# Editing a Nanobody Against Thioredoxin

The target is thioredoxin from Saganbacteria: MHNYQSTKGISDLSVALKSGRPVVVKLGADWCPPCRQMKPILTELKQELDGKAVILDLDIEKNRDLAKQFKVTLIPTTIFYDKSGKVKSVKVGFLSKQQIKRELGL

The starting nanobody, with both chains numbered sequentially: QVQLVESGGGLVQAGGSLRLSCAVSGRTFSVYLTGWFRQAPGKEREFVATISKNGRFTLYADSVKGRFTISRDTAKNMVFLQMNSLKIEDTALYYCAVQVGGDQLLFSSEDGYNYWGQGTQVTVSS

Modelled complex:
Amino acid sequence: MHNYQSTKGISDLSVALKSGRPVVVKLGADWCPPCRQMKPILTELKQELDGKAVILDLDIEKNRDLAKQFKVTLIPTTIFYDKSGKVKSVKVGFLSKQQIKRELGL
Amino acid sequence: QVQLVESGGGLVQAGGSLRLSCAVSGRTFSVYLTGWFRQAPGKEREFVATISKNGRFTLYADSVKGRFTISRDTAKNMVFLQMNSLKIEDTALYYCAVQVGGDQLLFSSEDGYNYWGQGTQVTVSS
């Protein structure tokens, strides 16, 4: 049985990957309309999945190394890590709340 | 809905410089990426560079990185490609293109670019 620990305050990827929880990372930009459309979805999911997953909304300009690692050629790009910190999947383009929850197995 | 006119092409000696301009008109508020592509005789059209609406994101093809600079003048709806240290293999028809949105923004794939200019010829001689 895993005890509840808050995850909504986690903002650093390295900390997130050691949390023992699945991690969702969206790479985007404020000038990108579909990325902006995902912001309220991710805000809602942070609250809804507090203690169950870490949700990170990262700017591609501030996270060039991550973009290079995943060979990101478009935004938004969303990376799903399992609870052990291993990459589970990468999804491209706009994702709805339902699509993100489905990928998490919810 | 968006019109593009390239200018600045011409004949230049290898090692020289040239500046291309792209004038963007029409529904410019919907443009999120403006890019340059080129096509040499007998080759497929290839990505050169792109710049975001706010000018803060740029991306270059490896073949031009360090030699070419993309920039914009938002007030005039102009995008520029400064080409330095030109090589014979840079000879091509250069196209300006824009991406107007959707569910994703594709940086370097021509499939993401919705409107295209007619192109401007750049010829690099030895």
């Amino acid at each position: 049985m895993h005890n509840y620990q808050s995850t909504k305050g986690i903002s650093d990827l390295s900390v997130a990957l050691k949390s023992g929880r699945p991690v969702v990372v969206k790479l985007g930009a404020d000038w990108c309309p579909p990325c902006r459309q995902m912001k309220p979805i991710l805000t809602e999911l942070k609250q809804e999945l507090d203690g169950k997953a870490v949700i990170l909304d990262l700017d591609i300009e501030k996270n060039r190394d991550l973009a290079k690692q995943f060979k990101v050629t478009l935004i938004p790009t969303t990376i799903f890590y399992d609870k052990s910190g291993k990459v589970k999947s990468v999804k491209v383009g706009f994702l709805s709340k339902q699509q993100i929850k489905r990928e998490l197995g919810l | 809905q968006v019109q593009l006119v390239e200018s600045g092409g011409g004949l230049v000696q290898a090692g020289g410089s040239l500046r291309l301009s792209c004038a963007v008109s029409g529904r410019t508020f919907s443009v999120y990426l403006t890019g340059w592509f080129r096509q040499a005789p007998g080759k497929e059209r290839e990505f050169v560079a792109t710049i975001s609406k706010n000018g803060r994101f740029t991306l270059y093809a490896d073949s031009v990185k360090g030699r070419f600079t993309i920039s914009r003048d938002t007030a005039k709806n102009m995008v520029f490609l400064q080409m330095n240290s030109l090589k014979i293999e840079d000879t091509a028809l250069y196209y300006c293109a824009v991406q107007v949105g959707g569910d994703q923004l594709l940086f370097s794939s021509e499939d993401g670019y919705n409107y295209w200019g007619q192109g401007t010829q750049v010829t690099v001689s030895s």

All structures and binding effects here are computed, not measured.

## Round 1

Can you tell me whether binding gets worse or better with p.Ser52Met/p.Asp103Val/p.Gln104Phe?

Prediction: Much worse, most likely.

In the baseline, the starting nanobody, Ser52 in CDR2 rests against target Trp31. In CDR3, Asp103 forms a backbone hydrogen bond with target Phe94, and Gln104 lies against target Leu74. With all three made more hydrophobic, the variant has no reliable placement, and no single edit can be blamed.

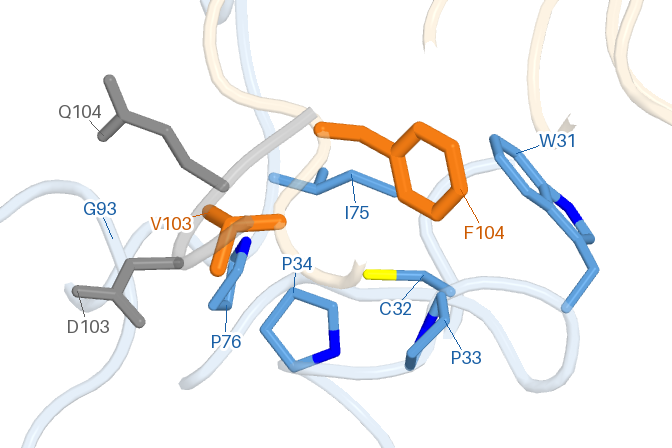
The p.Asp103Val/p.Gln104Phe edits, laid onto the baseline pose near target Trp31, Pro34 and Gly93, with old side chains gray, new ones orange and target residues blue. Only one of the repeated predictions is pictured each time, with dashes for its possible hydrogen bonds; the discussion ignores those that don't recur across predictions.

## Round 2

Could p.Asn54Arg/p.Arg56Leu/p.Leu105Ser cost the binder some of its grip?

Prediction: Yes, the grip loosens sharply.

The binder's Asn54 touches target Trp31, and its Arg56 grazes target Glu61. Its Leu105 covers target Trp31 and Cys32 while hydrogen bonding, backbone to backbone, with Ile75. The variant finds no convincing pose. Serine may leave that nonpolar patch uncovered, though the other edits could also contribute.

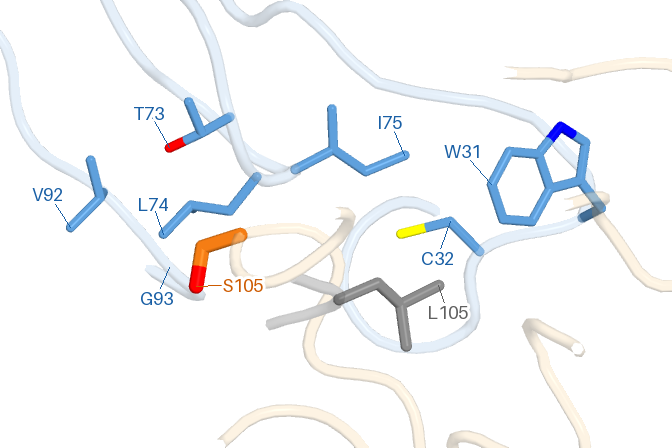
The p.Leu105Ser edit, laid onto the baseline pose near target Trp31, Cys32 and Ile75.

## Round 3

Could you let me know whether p.Lys53Gln/p.Gln104Tyr/p.Phe107Leu is likely to hurt the interaction?

Prediction: Yes, it likely hurts it.

Binder position 53 makes no lasting contact either way, and Tyr104 adds target Gly93 to the Leu74 contact. In CDR3, Leu107 keeps phenylalanine's backbone bond to target Thr73 and still touches Thr73 and Ile75, but no longer reaches Ile60 or Leu74. Losing the broad ring is a plausible, unproven cause.

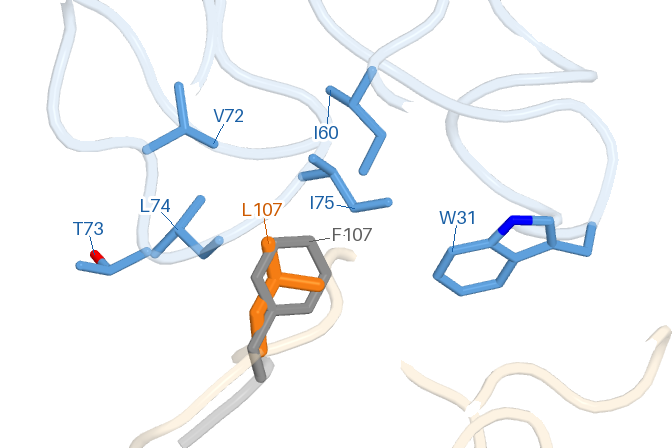
The p.Phe107Leu edit among target Ile60, Thr73, Leu74 and Ile75.

## Round 4

Briefly: p.Phe57Tyr/p.Gly102Ala/p.Leu105Pro and binding?

Prediction: Severely impairs it.

The baseline's Phe57 leans on target Trp31, and its Gly102 only brushes target Pro34. Proline at binder position 105 constrains the backbone that pairs with target Ile75, making it a suspect. However, the edits arrive together and leave no trustworthy pose to inspect.

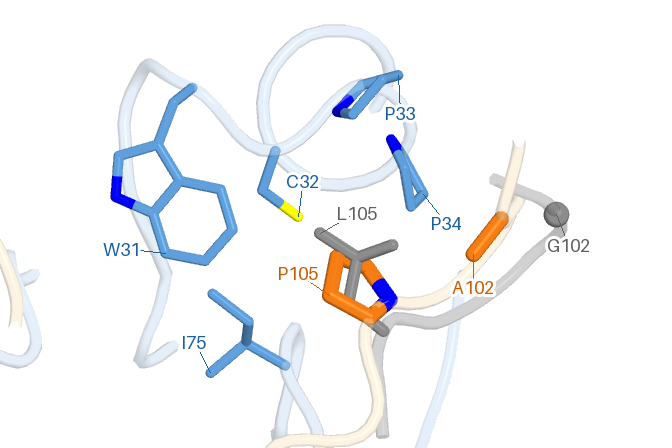
The p.Gly102Ala/p.Leu105Pro edits near target Trp31, Cys32, Pro34 and Ile75.

## Round 5

Any binding benefit from p.Arg56His/p.Leu105Thr/p.Phe107Trp?

Prediction: None. It's a major liability.

The binder gives up a positive charge near target Glu61, puts a shorter, polar side chain beside Trp31, and brings a larger ring to the Ile60 and Ile75 patch. Any of these might explain why the variant has no dependable placement.

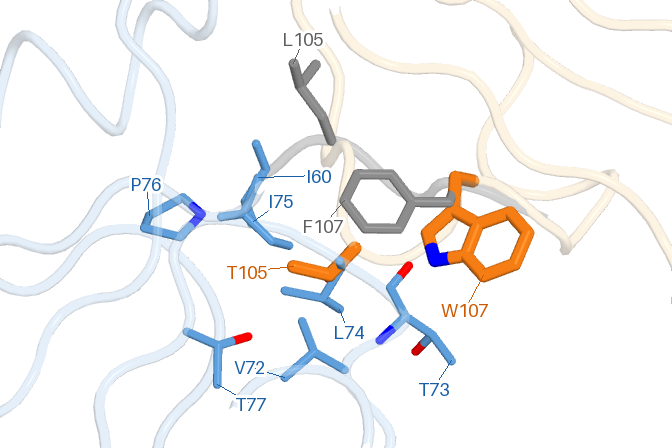
The p.Leu105Thr/p.Phe107Trp edits, laid onto the baseline pose near target Ile60, Thr73, Leu74 and Ile75.

## Round 6

Does binding get worse or better with p.Ser52Asp/p.Arg56His/p.Gly102Glu?

Prediction: Far worse, most likely.

Acidic side chains replace the binder's small residues beside target Trp31 and Pro34, and the arginine near target Glu61 goes. Charges are costly to bury against nonpolar rings, which may be why no clear pose emerges, but the edits cannot be separated.

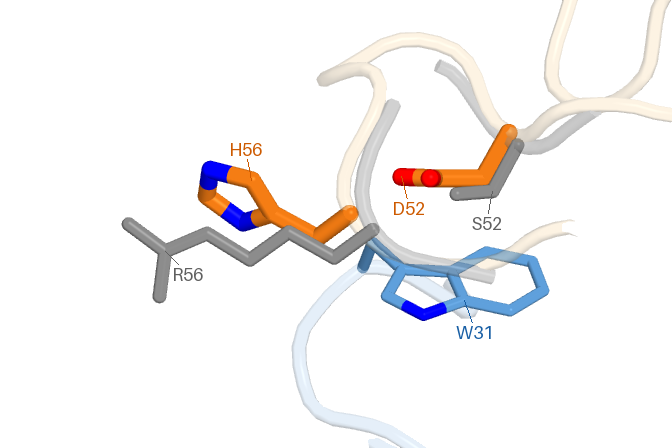
The p.Ser52Asp/p.Arg56His edits, with target Trp31.

## Round 7

Could p.Ser52Val cost the binder some of its grip?

Prediction: Yes, the grip loosens drastically.

Changing only the binder's serine beside target Trp31 is enough to leave the pose unresolved. Valine is branched and lacks a hydroxyl, so this spot may need something small and polar. The variants carrying the larger methionine or charged aspartate here fit that reading.

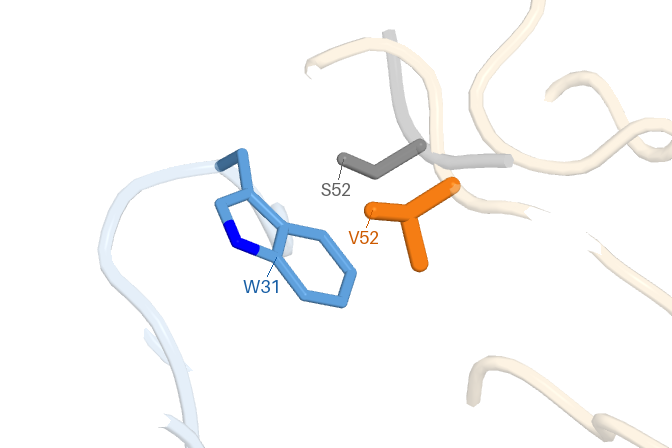
The p.Ser52Val edit beside target Trp31.

## Round 8

Would you let me know whether p.Phe57Trp is likely to hurt the interaction?

Prediction: No, it should actually help.

The binder's Phe57 touches only target Trp31, whereas tryptophan also reaches Ile60, Glu61 and Arg64. Nearby in CDR2, Asn54 gains a hydrogen bond to target Glu61, and Arg56 settles against that glutamate in a salt bridge. The larger ring seems to fill spare room and help seat the loop. This variant becomes the baseline.

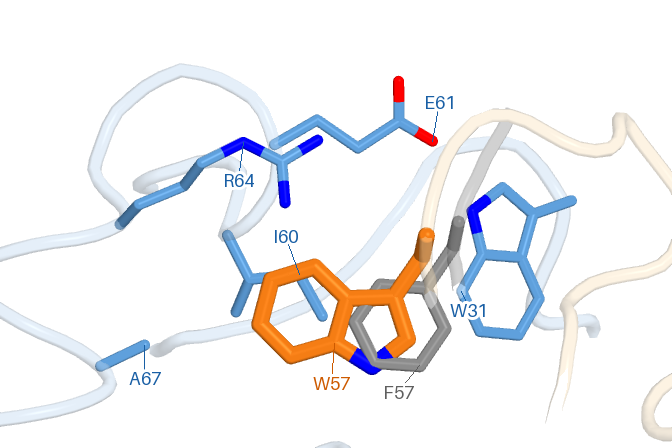
The p.Phe57Trp edit among target Trp31, Ile60, Glu61 and Arg64.

## Round 9

Briefly: p.Leu33Ile and binding?

Prediction: Impairs it.

Both side chains at this CDR1 position touch target Trp31, but elsewhere the binder's Phe107 loses a contact that the baseline makes with target Val72. Isoleucine branches closer to the backbone and may shift the fit. Leu33 stays.

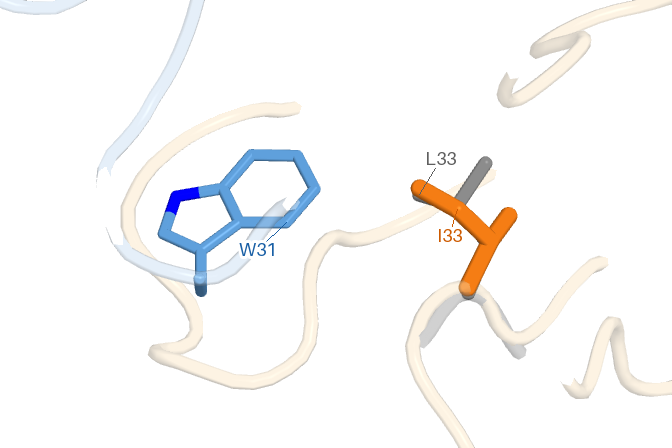
The p.Leu33Ile edit beside target Trp31.

## Round 10

Any binding benefit from p.Gln104Tyr?

Prediction: No real benefit, no real harm.

The binder's tyrosine keeps the contact with target Leu74 and adds Gly93, to no evident advantage, so Gln104 stays. This suggests that the predicted loss in round 3 comes from the other edits, more plausibly the one at binder position 107.

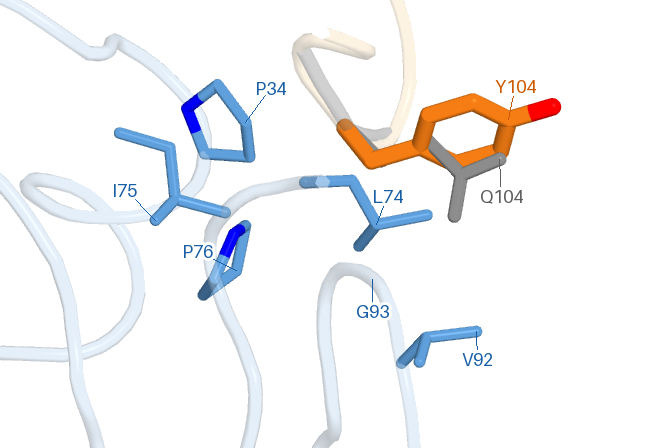
The p.Gln104Tyr edit near target Leu74 and Gly93.

## Round 11

Can you tell me, please, whether binding gets worse or better with p.Leu105Pro?

Prediction: Much worse, most likely.

This edit alone leaves the binder without a credible pose. Proline has no backbone NH, which could disrupt the pairing with target Ile75, and it lacks leucine's reach toward Trp31 and Cys32. Serine and threonine also lack that reach, although they appear only alongside other edits.

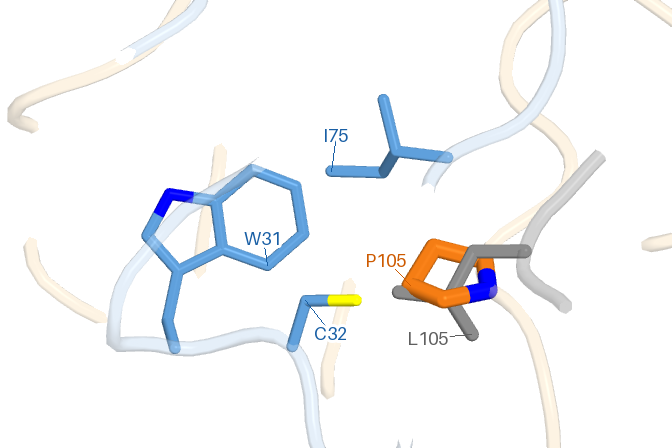
The p.Leu105Pro edit near target Trp31, Cys32 and Ile75.

## Round 12

Could p.Leu106Met cost the binder some of its grip?

Prediction: No, the grip tightens.

This CDR3 residue lies against target Leu74 both before and after, so the contacts do not explain the gain. Flexible, unbranched methionine may simply fit the surface more closely. Met106 joins Trp57 in the baseline.

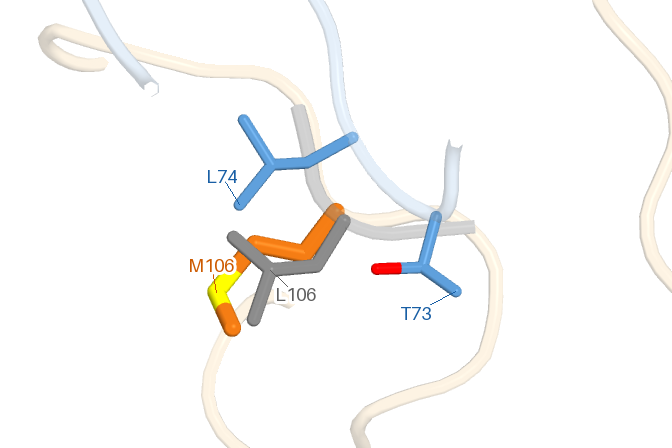
The p.Leu106Met edit beside target Thr73 and Leu74.

## Round 13

If it isn't too much trouble, is p.Leu33Arg/p.Asn54Gly/p.Met106Leu likely to hurt the interaction?

Prediction: Yes, it likely hurts it badly.

No reliable pose remains. Earlier baselines sit well with Leu106, so that reversal is unlikely to be the whole cause. The binder's Arg33 brings bulk and charge to target Trp31, while its Gly54 has no side chain to touch Trp31 or bond with Glu61. Either could matter.

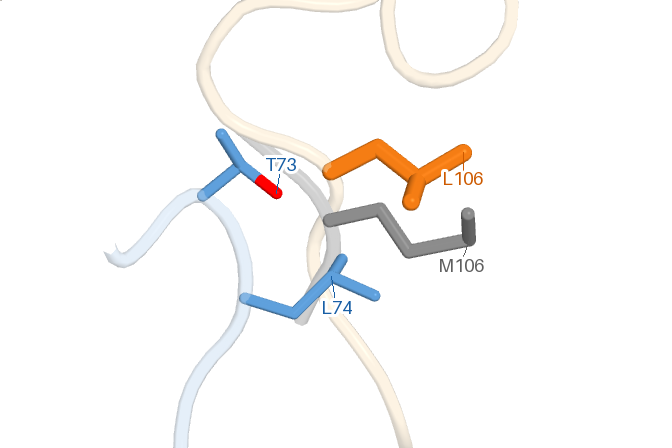
The p.Met106Leu edit beside target Thr73 and Leu74.

## Round 14

Briefly: p.Phe29Ser/p.Gly101Ala/p.Ser108Ile and binding?

Prediction: Improves it.

Binder position 29 in CDR1 makes no stable contact before or after. In CDR3, Ala101 meets target Pro33, which glycine does not steadily touch, and Ile108 rests against target Thr73, which serine only skims. The added nonpolar contact may account for the gain, though no edit is tested alone. All three enter the baseline.

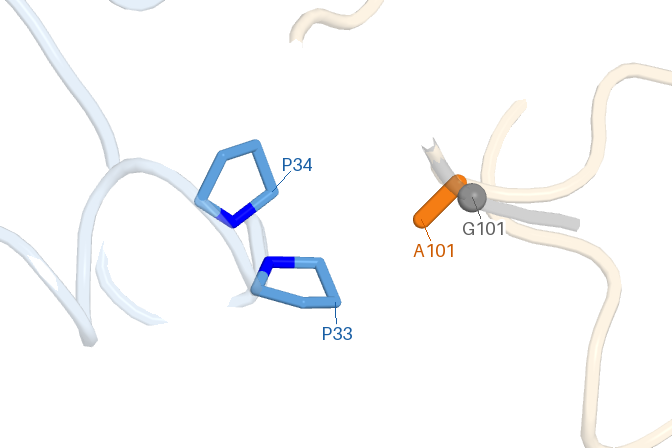
The p.Gly101Ala edit near target Pro33 and Pro34.

## Round 15

Any binding benefit from p.Arg56Gly?

Prediction: None. It's a liability.

Glycine preserves the binder's backbone hydrogen bond to target Arg64 but gives up the contact and salt bridge with Glu61. The long, positive side chain appears to earn its place, so Arg56 stays.

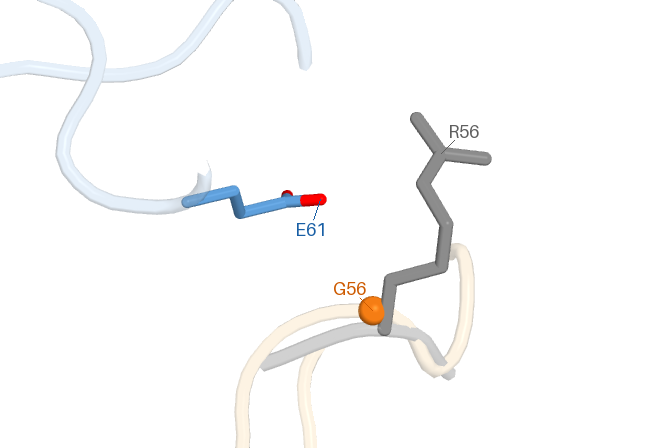
The p.Arg56Gly edit near target Glu61.

## Round 16

Does binding get worse or better with p.Gln104Met?

Prediction: Most likely neither.

The binder's methionine touches target Val92 and Gly93 as well as Leu74. As with tyrosine, a wider footprint here brings no clear predicted gain, and Gln104 stays.

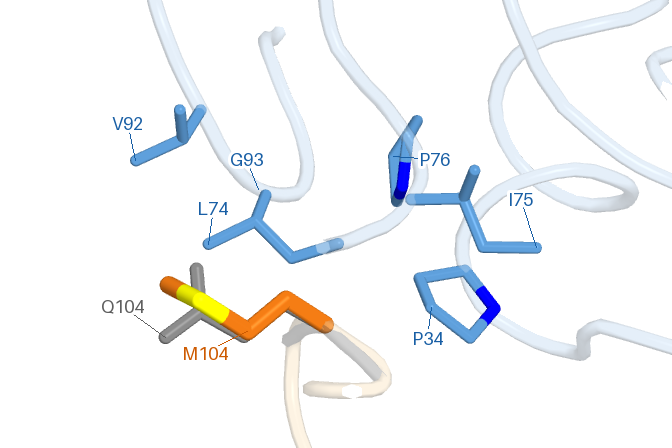
The p.Gln104Met edit near target Leu74, Val92 and Gly93.

## What This Target Wants

The best design comes from round 14 and carries p.Phe29Ser/p.Phe57Trp/p.Gly101Ala/p.Leu106Met/p.Ser108Ile. It has a confidently modelled interface and is predicted to bind far better than the start.

Its sequence: QVQLVESGGGLVQAGGSLRLSCAVSGRTSSVYLTGWFRQAPGKEREFVATISKNGRWTLYADSVKGRFTISRDTAKNMVFLQMNSLKIEDTALYYCAVQVAGDQLMFISEDGYNYWGQGTQVTVSS

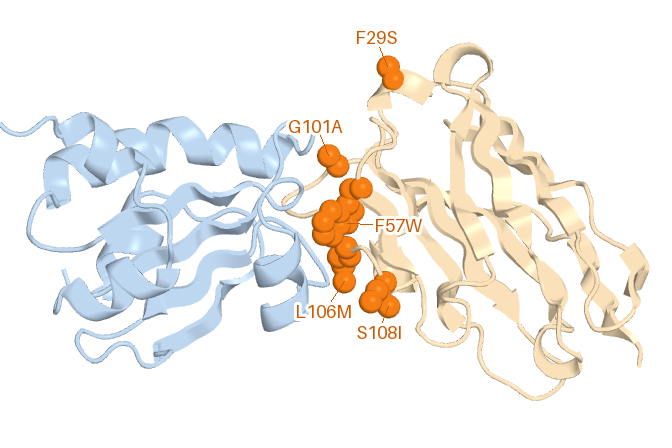
The final complex, with the target pale blue, the binder pale orange and side chains that differ from the start as orange spheres.

Around target Trp31, the predictions favor a close fit from the binder's Leu33, small Ser52, Leu105 and large aromatic Trp57. Target Glu61 is well served by a hydrogen bond from Asn54 and a positive partner in Arg56.

Along CDR3, they favor keeping the backbone bonds from binder positions 103, 105 and 107 to target Phe94, Ile75 and Thr73. Methionine at 106 suits target Leu74, and phenylalanine at 107 appears to suit the patch around Ile60 and Ile75. Nonpolar Ala101 and Ile108 look useful at the edges, though they are supported only as a group with Ser29. Binder position 104 accepts glutamine, tyrosine or methionine about equally.

The predictions argue against valine at binder position 52, proline at 105, isoleucine at 33 and glycine at 56. More tentatively, they discourage new charges against target Trp31 and polar replacements for the binder's Leu105.